# Nanobody mutations against a HicA family toxin

The target is a bacterial HicA family toxin from a type II toxin-antitoxin system. The site considered here spans several strands, an adjoining loop and one helix residue.

Target sequence: MARLKPLPFREIKRRLELKGFVEASQRGSHVKFIRRSLTSIDTVVVPKKTEVPVGTLRSILSQAHIRPEDWDRLE

Starting nanobody: EVQLVESGGGLVQPGGSLTLSCAASGFDFSENDLAWYRQAPGKKRELVAYILRSGRPIYMKSVKGRFTISRDNAKNSVYLQMNSLRAEDTAVYYCAAFTFSYFDQYWGQGTLVTVSS

Structure prediction before any mutation:
Amino acid sequence: MARLKPLPFREIKRRLELKGFVEASQRGSHVKFIRRSLTSIDTVVVPKKTEVPVGTLRSILSQAHIRPEDWDRLE
Amino acid sequence: EVQLVESGGGLVQPGGSLTLSCAASGFDFSENDLAWYRQAPGKKRELVAYILRSGRPIYMKSVKGRFTISRDNAKNSVYLQMNSLRAEDTAVYYCAAFTFSYFDQYWGQGTLVTVSS
């Protein structure tokens, strides 16, 4: 149930935006999203690919501080 | 190779002002975001201000209206102007750079700011 699947950039962007991230900048094929909280800023870098592999997605969720189960609910 | 060197810390009275500077080298400064963090004794490091590569600043509520972050891409430097300083602003202040590599965050060694009468 909590196993990640490869996703396209557009779906990752959509879910990050639902969690309060905004697209802040891009360098080449990599896009940085940011989310300000009360005492910090979360930053996450997402490759602009048609299929982002599970290993990269796991890193993205770690950077974003999103639990896999919460991520799955954003489908 | 990457270096971030903070300066400008010191002892200042409440209500006073200081300007912190951070000189950067060893990476593409203009393509990356910069930030100031601080850590007071016995507390976790916290964000103070973040500045996008575009120059657009983001401030935490505790410092908004009192602190100003700026960058000078020609000098590879980021600054923190601190006005109306309070005792609770006492901390070691760190310059940080956030690159487009997943896990590359670079930190300076810190500069101490003490706000005391």

Every structure and outcome below is computed, and none comes from a measurement. Residues are numbered sequentially along each chain, not by an antibody scheme. Mutations are always in the binder, and each design is built on and compared with the baseline, the best design so far.

## Design 1: R53E

R53E reverses a charge in CDR2. The starting nanobody has no reliable pose, so the arginine's contacts are unknown. Predicted binding is improved, and this becomes the baseline. E53 hydrogen-bonds to target S25, and an acid probably suits the nearby target K32 better than arginine does.

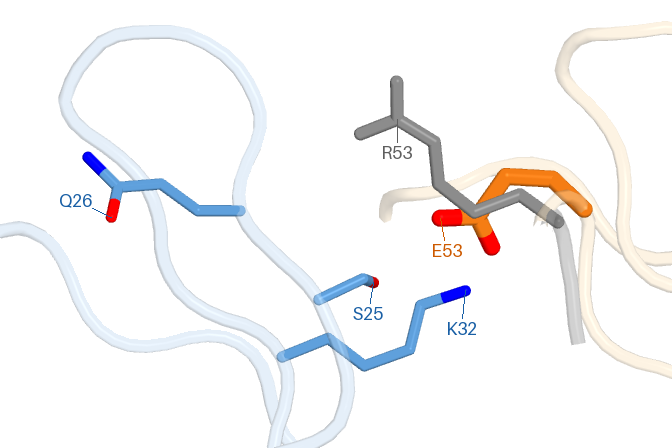
R53E beside target S25, Q26 and K32, with the old side chain gray, the new one orange and target residues blue. Here and below, any dashes link polar atoms that lie close in one sampled model; the text counts only contacts that most of the models share.

## Design 2: Y59L and F100E

Binder Y59 makes a backbone hydrogen bond to target R36, while F100 in CDR3 rests against target Q26, R27, H30, K32 and V45. With leucine and glutamate in their places, the design scores below the baseline. The model no longer settles on a pose. Losing the well-surrounded F100 ring is a likely cause, though Y59L may contribute.

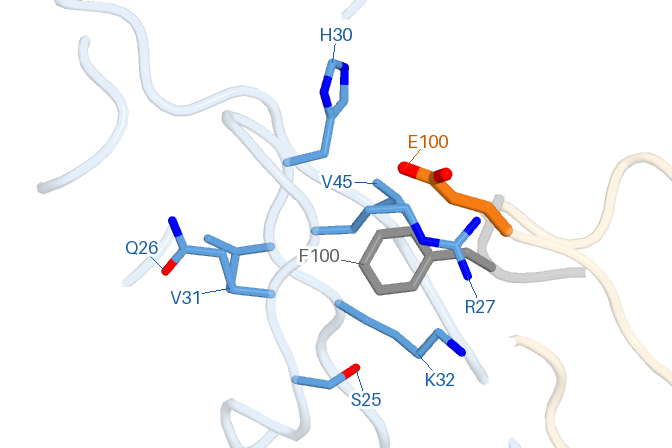
F100E laid onto the baseline pose, near target R27, H30, K32 and V45.

## Design 3: E53Q and F100S

E53Q neutralizes the partner of target S25, and F100S removes the ring lying against target R27, H30 and V45. Predicted affinity falls sharply. No dependable pose remains, plausibly because serine cannot fill the ring's space, because the charge is gone, or both.

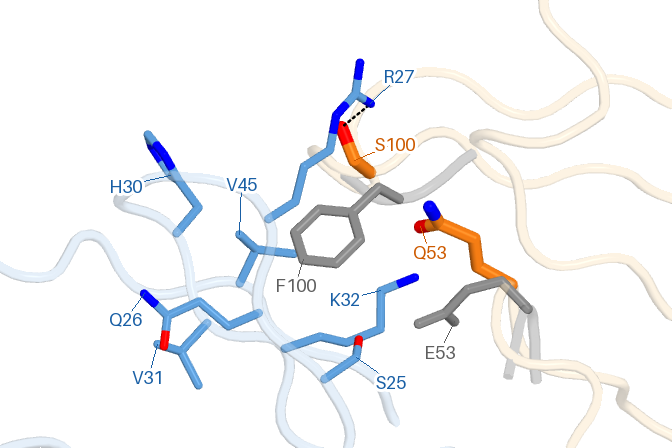
E53Q and F100S with target S25, R27, H30, K32 and V45.

## Design 4: S101F and Y102G

In CDR3, S101 only grazes target V45, and Y102 has no lasting target contact. Changing them to phenylalanine and glycine is predicted to strengthen binding, and both are kept. F101 lies against target H30 and V45 and makes a backbone hydrogen bond to Q63, while binder F100 loses target Q26. The new contacts may help, or glycine may let the loop settle differently.

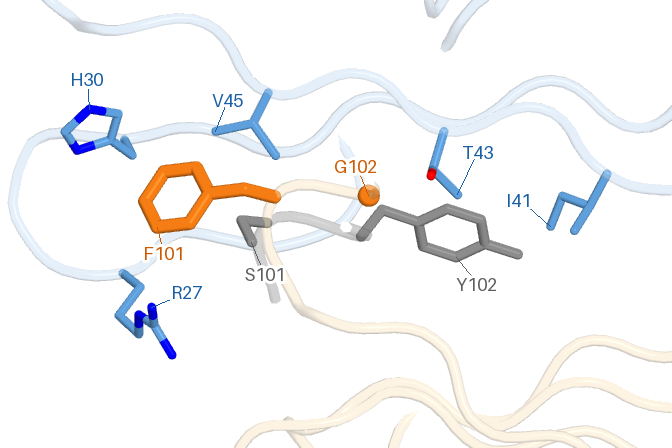
S101F and Y102G with target R27, H30, I41, T43 and V45.

## Design 5: S54N and I58V

S54N lengthens a CDR2 residue that brushes target S25, and I58V shortens one touching target I34, R36 and I41. The modelled interface improves, giving a new baseline. N54 hydrogen-bonds to the backbone of target A24. V58 gives up target I34, which binder L52 picks up, and binder R56 now meets target A24 and bonds to the E23 backbone. CDR2 seems to fit this strand more closely.

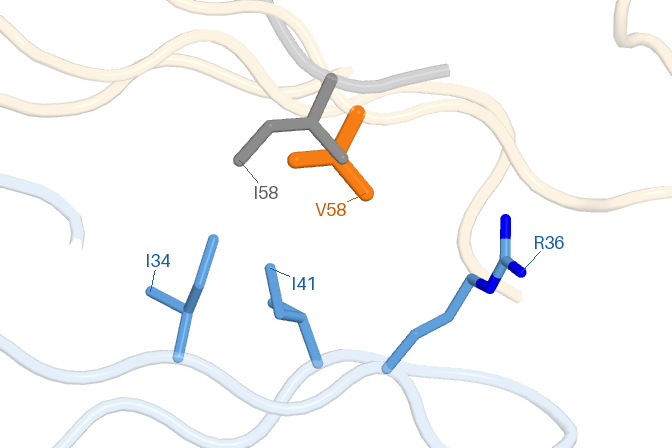
I58V with target I34, R36 and I41.

## Design 6: R56L and F100R

Leucine replaces R56, which engages target E23 and A24, and arginine replaces F100, which contacts target R27, K32 and V45. Predicted binding is greatly reduced. L56 retains only A24 and R100 only R27, and binder F101 loses its bond to target Q63. Added packing by binder Y50 and L52 does not compensate. A positive charge probably sits poorly between target R27 and K32.

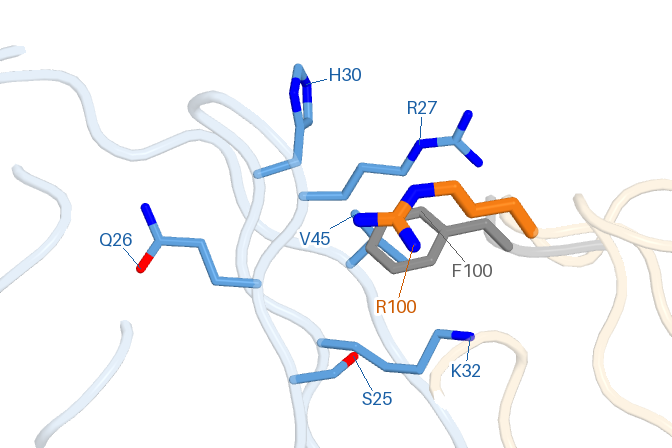
F100R with target R27, H30, K32 and V45.

## Design 7: F101T

F101T removes the ring that covers target H30 and V45. Predicted binding is essentially unchanged, and the baseline keeps F101. Threonine loses that packing but preserves the backbone hydrogen bond to target Q63, suggesting that the ring is dispensable.

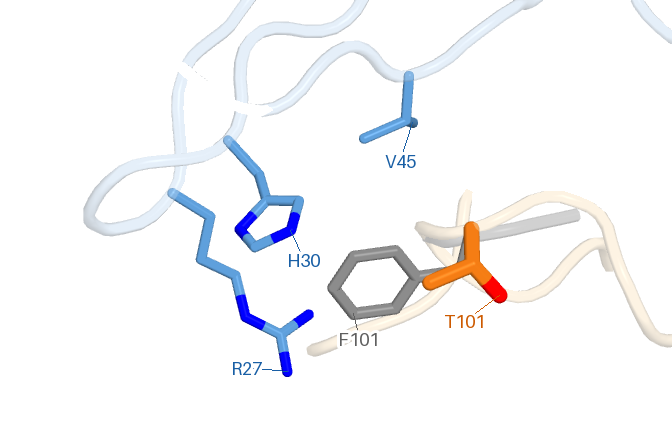
F101T with target R27, H30 and V45.

## Design 8: Y50W

Y50W enlarges a CDR2 aromatic residue that leans on target I41. The design scores about level with the baseline, so Y50 stays. Tryptophan reaches target T43 as well as I41, and binder F100 gains target H30. There appears to be room for a larger ring, but no advantage in it.

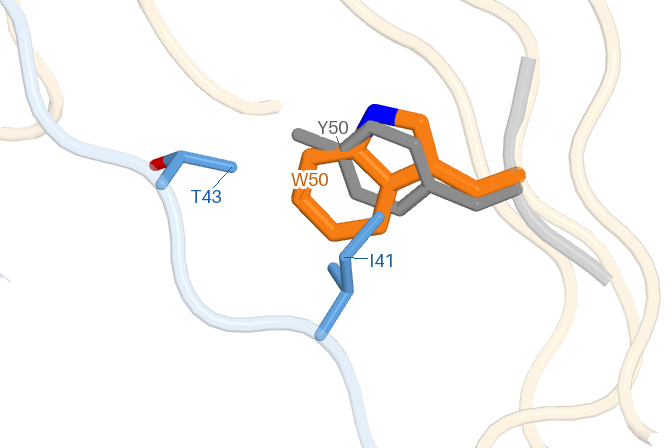
Y50W with target I41 and T43.

## Design 9: Y50V and N54T

Y50, against target I41, becomes valine, and N54, bonded to the target A24 backbone, becomes threonine. The modelled interface deteriorates markedly. V50 still touches I41, but T54 loses the bond and only skims target S25. Binder framework residues Y37 and E46 also lose target S40 and T39. The shorter, branched side chains may loosen the fit along both strand and loop.

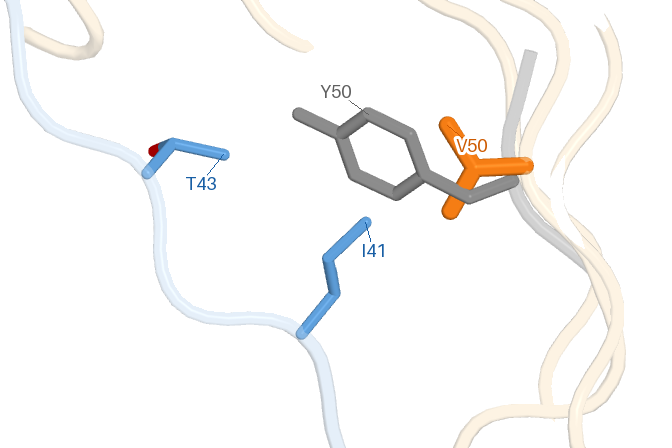
Y50V with target I41 and T43.

## Design 10: R56M and V58W

R56M removes a hydrogen-bond donor to the target E23 backbone, and V58W enlarges a residue touching target R36 and I41. Predicted affinity falls. W58 adds target V22 and I34, but M56 hardly reaches target A24, and binder L52 loses I34. The extra bulk may displace existing packing without making up for the lost bond.

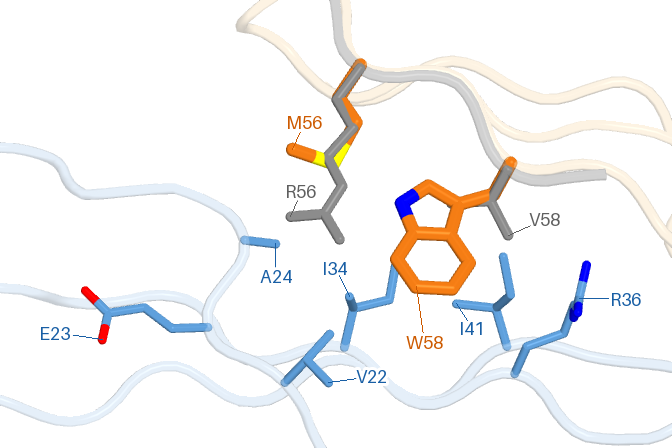
R56M and V58W with target V22, E23, A24, I34, R36 and I41.

## Design 11: R56I and F98T

Isoleucine replaces R56, the partner of target E23 and A24, and threonine replaces F98, which has no persistent target contact. The pair is predicted to weaken binding. I56 loses the hydrogen bond and only grazes A24, while T98 stays clear of the target. Like leucine and methionine, isoleucine lacks a side-chain donor, which may explain the result, though F98 could also support CDR3's shape.

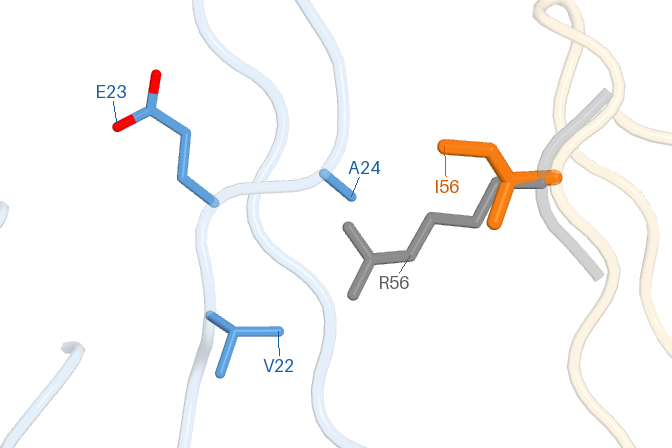
R56I with target V22, E23 and A24.

## Design 12: Y50I and Y59D

Two tyrosines change: Y50, which touches target I41, and Y59, whose backbone bonds to target R36. The design scores far below the baseline. I50 and D59 preserve both contacts, so these do not explain the drop. The effect may be indirect, since binder Y37, L52 and R56 lose target S40, I34 and A24, respectively.

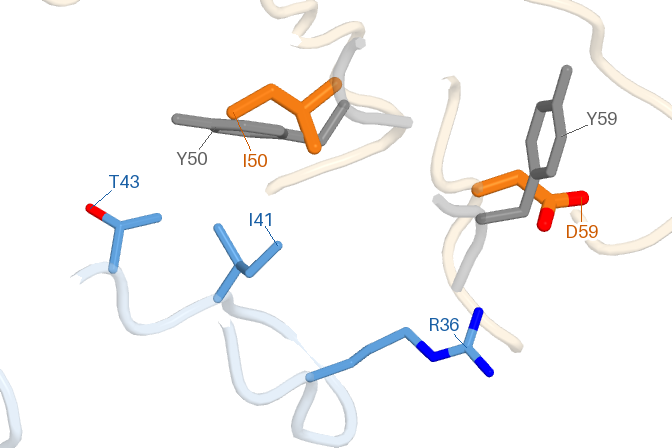
Y50I and Y59D with target R36, I41 and T43.

## Design 13: L52F

L52F puts a ring where leucine fits against target A24 and I34. Predicted affinity falls steeply. F52 keeps both contacts and adds target K32, and binder F100 gains contacts too. However, binder E53 loses a salt bridge to K32, and binder R56 and V58 lose target A24 and I41. The ring probably crowds its neighbours out of position.

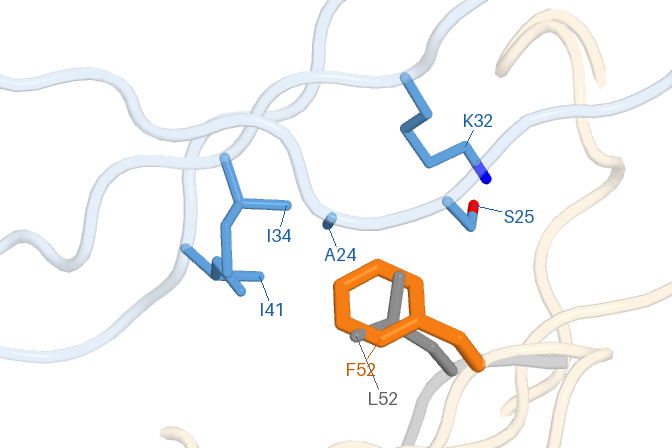
L52F with target A24, K32, I34 and I41.

## Design 14: E53Y and F100R

E53Y removes the acid paired with target S25 and K32, and F100R replaces the ring against target R27, K32 and V45. Predicted binding is severely reduced. The model finds no convincing pose. Removing a negative charge and adding a positive one likely works against this basic patch.

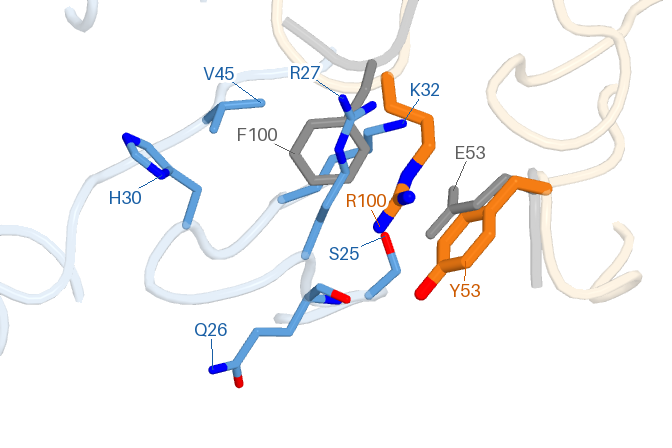
E53Y and F100R laid onto the baseline pose, near target S25, R27, K32 and V45.

## Design 15: L52W

Tryptophan replaces the leucine that contacts target A24 and I34. This mutation is predicted to weaken binding greatly. No reliable pose emerges, which, together with L52F, suggests that the space is too tight for an aromatic side chain.

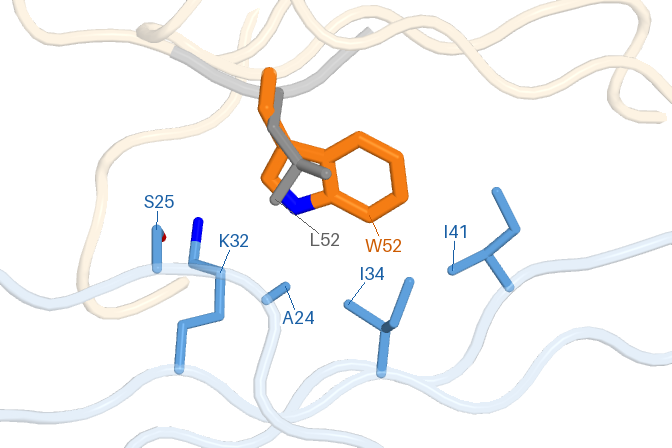
L52W with target A24, K32, I34 and I41.

## Design 16: E31Q and Y50E

E31Q neutralizes a CDR1 residue salt-bridged to target R27, and Y50E puts a charge in place of the ring on target I41. The result scores far below the baseline. The nanobody cannot be placed with confidence. Either the lost charge pair or an acid against hydrophobic I41 could be responsible.

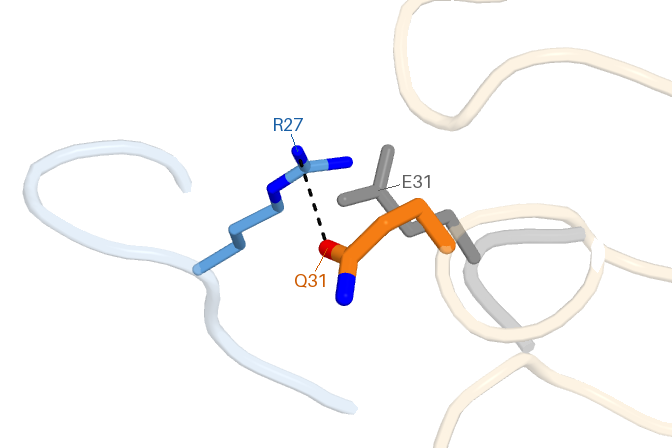
E31Q with target R27.

## Design 17: P57I and T99D

Neither P57 in CDR2 nor T99 in CDR3 touches the target consistently. With isoleucine and aspartate there, predicted affinity rises, and both join the baseline. I57 still makes no lasting contact and D99 just reaches target K32, but binder F100 gains target H30 and a backbone hydrogen bond to K32. An acid near that lysine may help, as may releasing proline's backbone constraint.

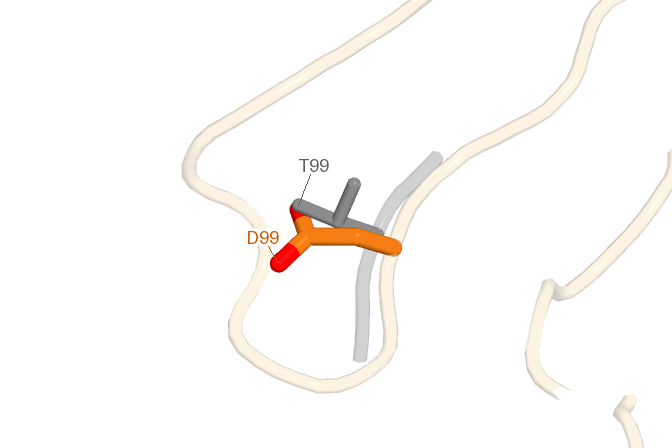
T99D, with no target residue close enough to be drawn.

## Design 18: F103T and Q105E

Threonine replaces F103, which brushes target Q63, and glutamate replaces Q105, which has no stable target contact. Predicted binding is about the same, and neither mutation is kept. Neither new residue engages the target, consistent with peripheral positions. Binder F101 loses its bond to Q63, so that bond may not be essential.

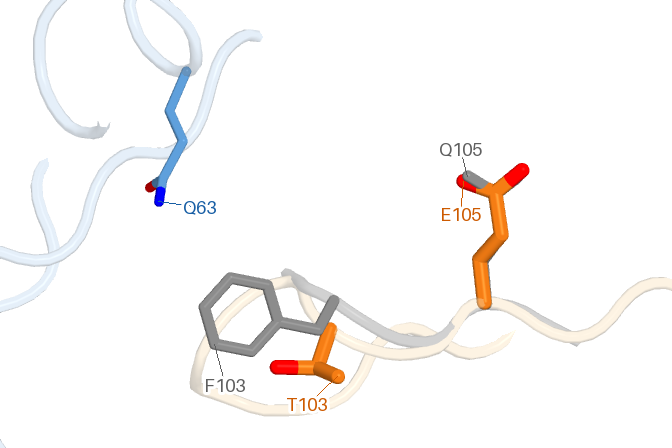
F103T and Q105E with target Q63.

## The final design and what the predictions favor

Design 17 is the best overall and scores far above the start, with a confidently predicted interface. It carries R53E, S54N, P57I, I58V, T99D, S101F and Y102G.

Final sequence: EVQLVESGGGLVQPGGSLTLSCAASGFDFSENDLAWYRQAPGKKRELVAYILENGRIVYMKSVKGRFTISRDNAKNSVYLQMNSLRAEDTAVYYCAAFDFFGFDQYWGQGTLVTVSS

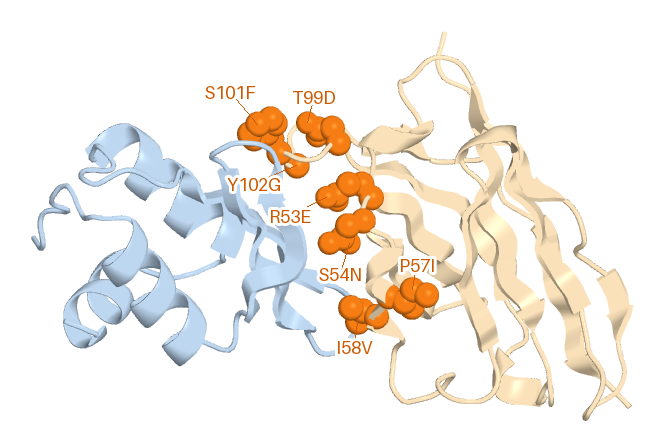
The final complex, with the target pale blue, the binder pale orange and side chains that differ from the start as orange spheres.

Around target R27 and K32, the predictions favor acids and an aromatic ring. Binder E31 and D33 form the respective salt bridges, E53 bonds to target S25, and F100 lies among target Q26, R27, H30, K32 and V45.

Along the target's E23–A24 backbone, they favor hydrogen-bond donors, here binder N54 and R56. The hydrophobic surface at target I34 and I41 suits leucine at binder position 52, a modest aliphatic residue at 58, and tyrosine or tryptophan at 50. Framework residues Y37, E46, L47 and M60 hold the target loop around T39 and S40, while binder positions 101, 103 and 105 tolerate the changes tried.

The clearest thing to avoid is aromatic bulk at binder position 52. The predictions also disfavor losing the ring at 50 or 100, the acid at 31 or 53, or the arginine at 56, although that evidence comes from paired mutations.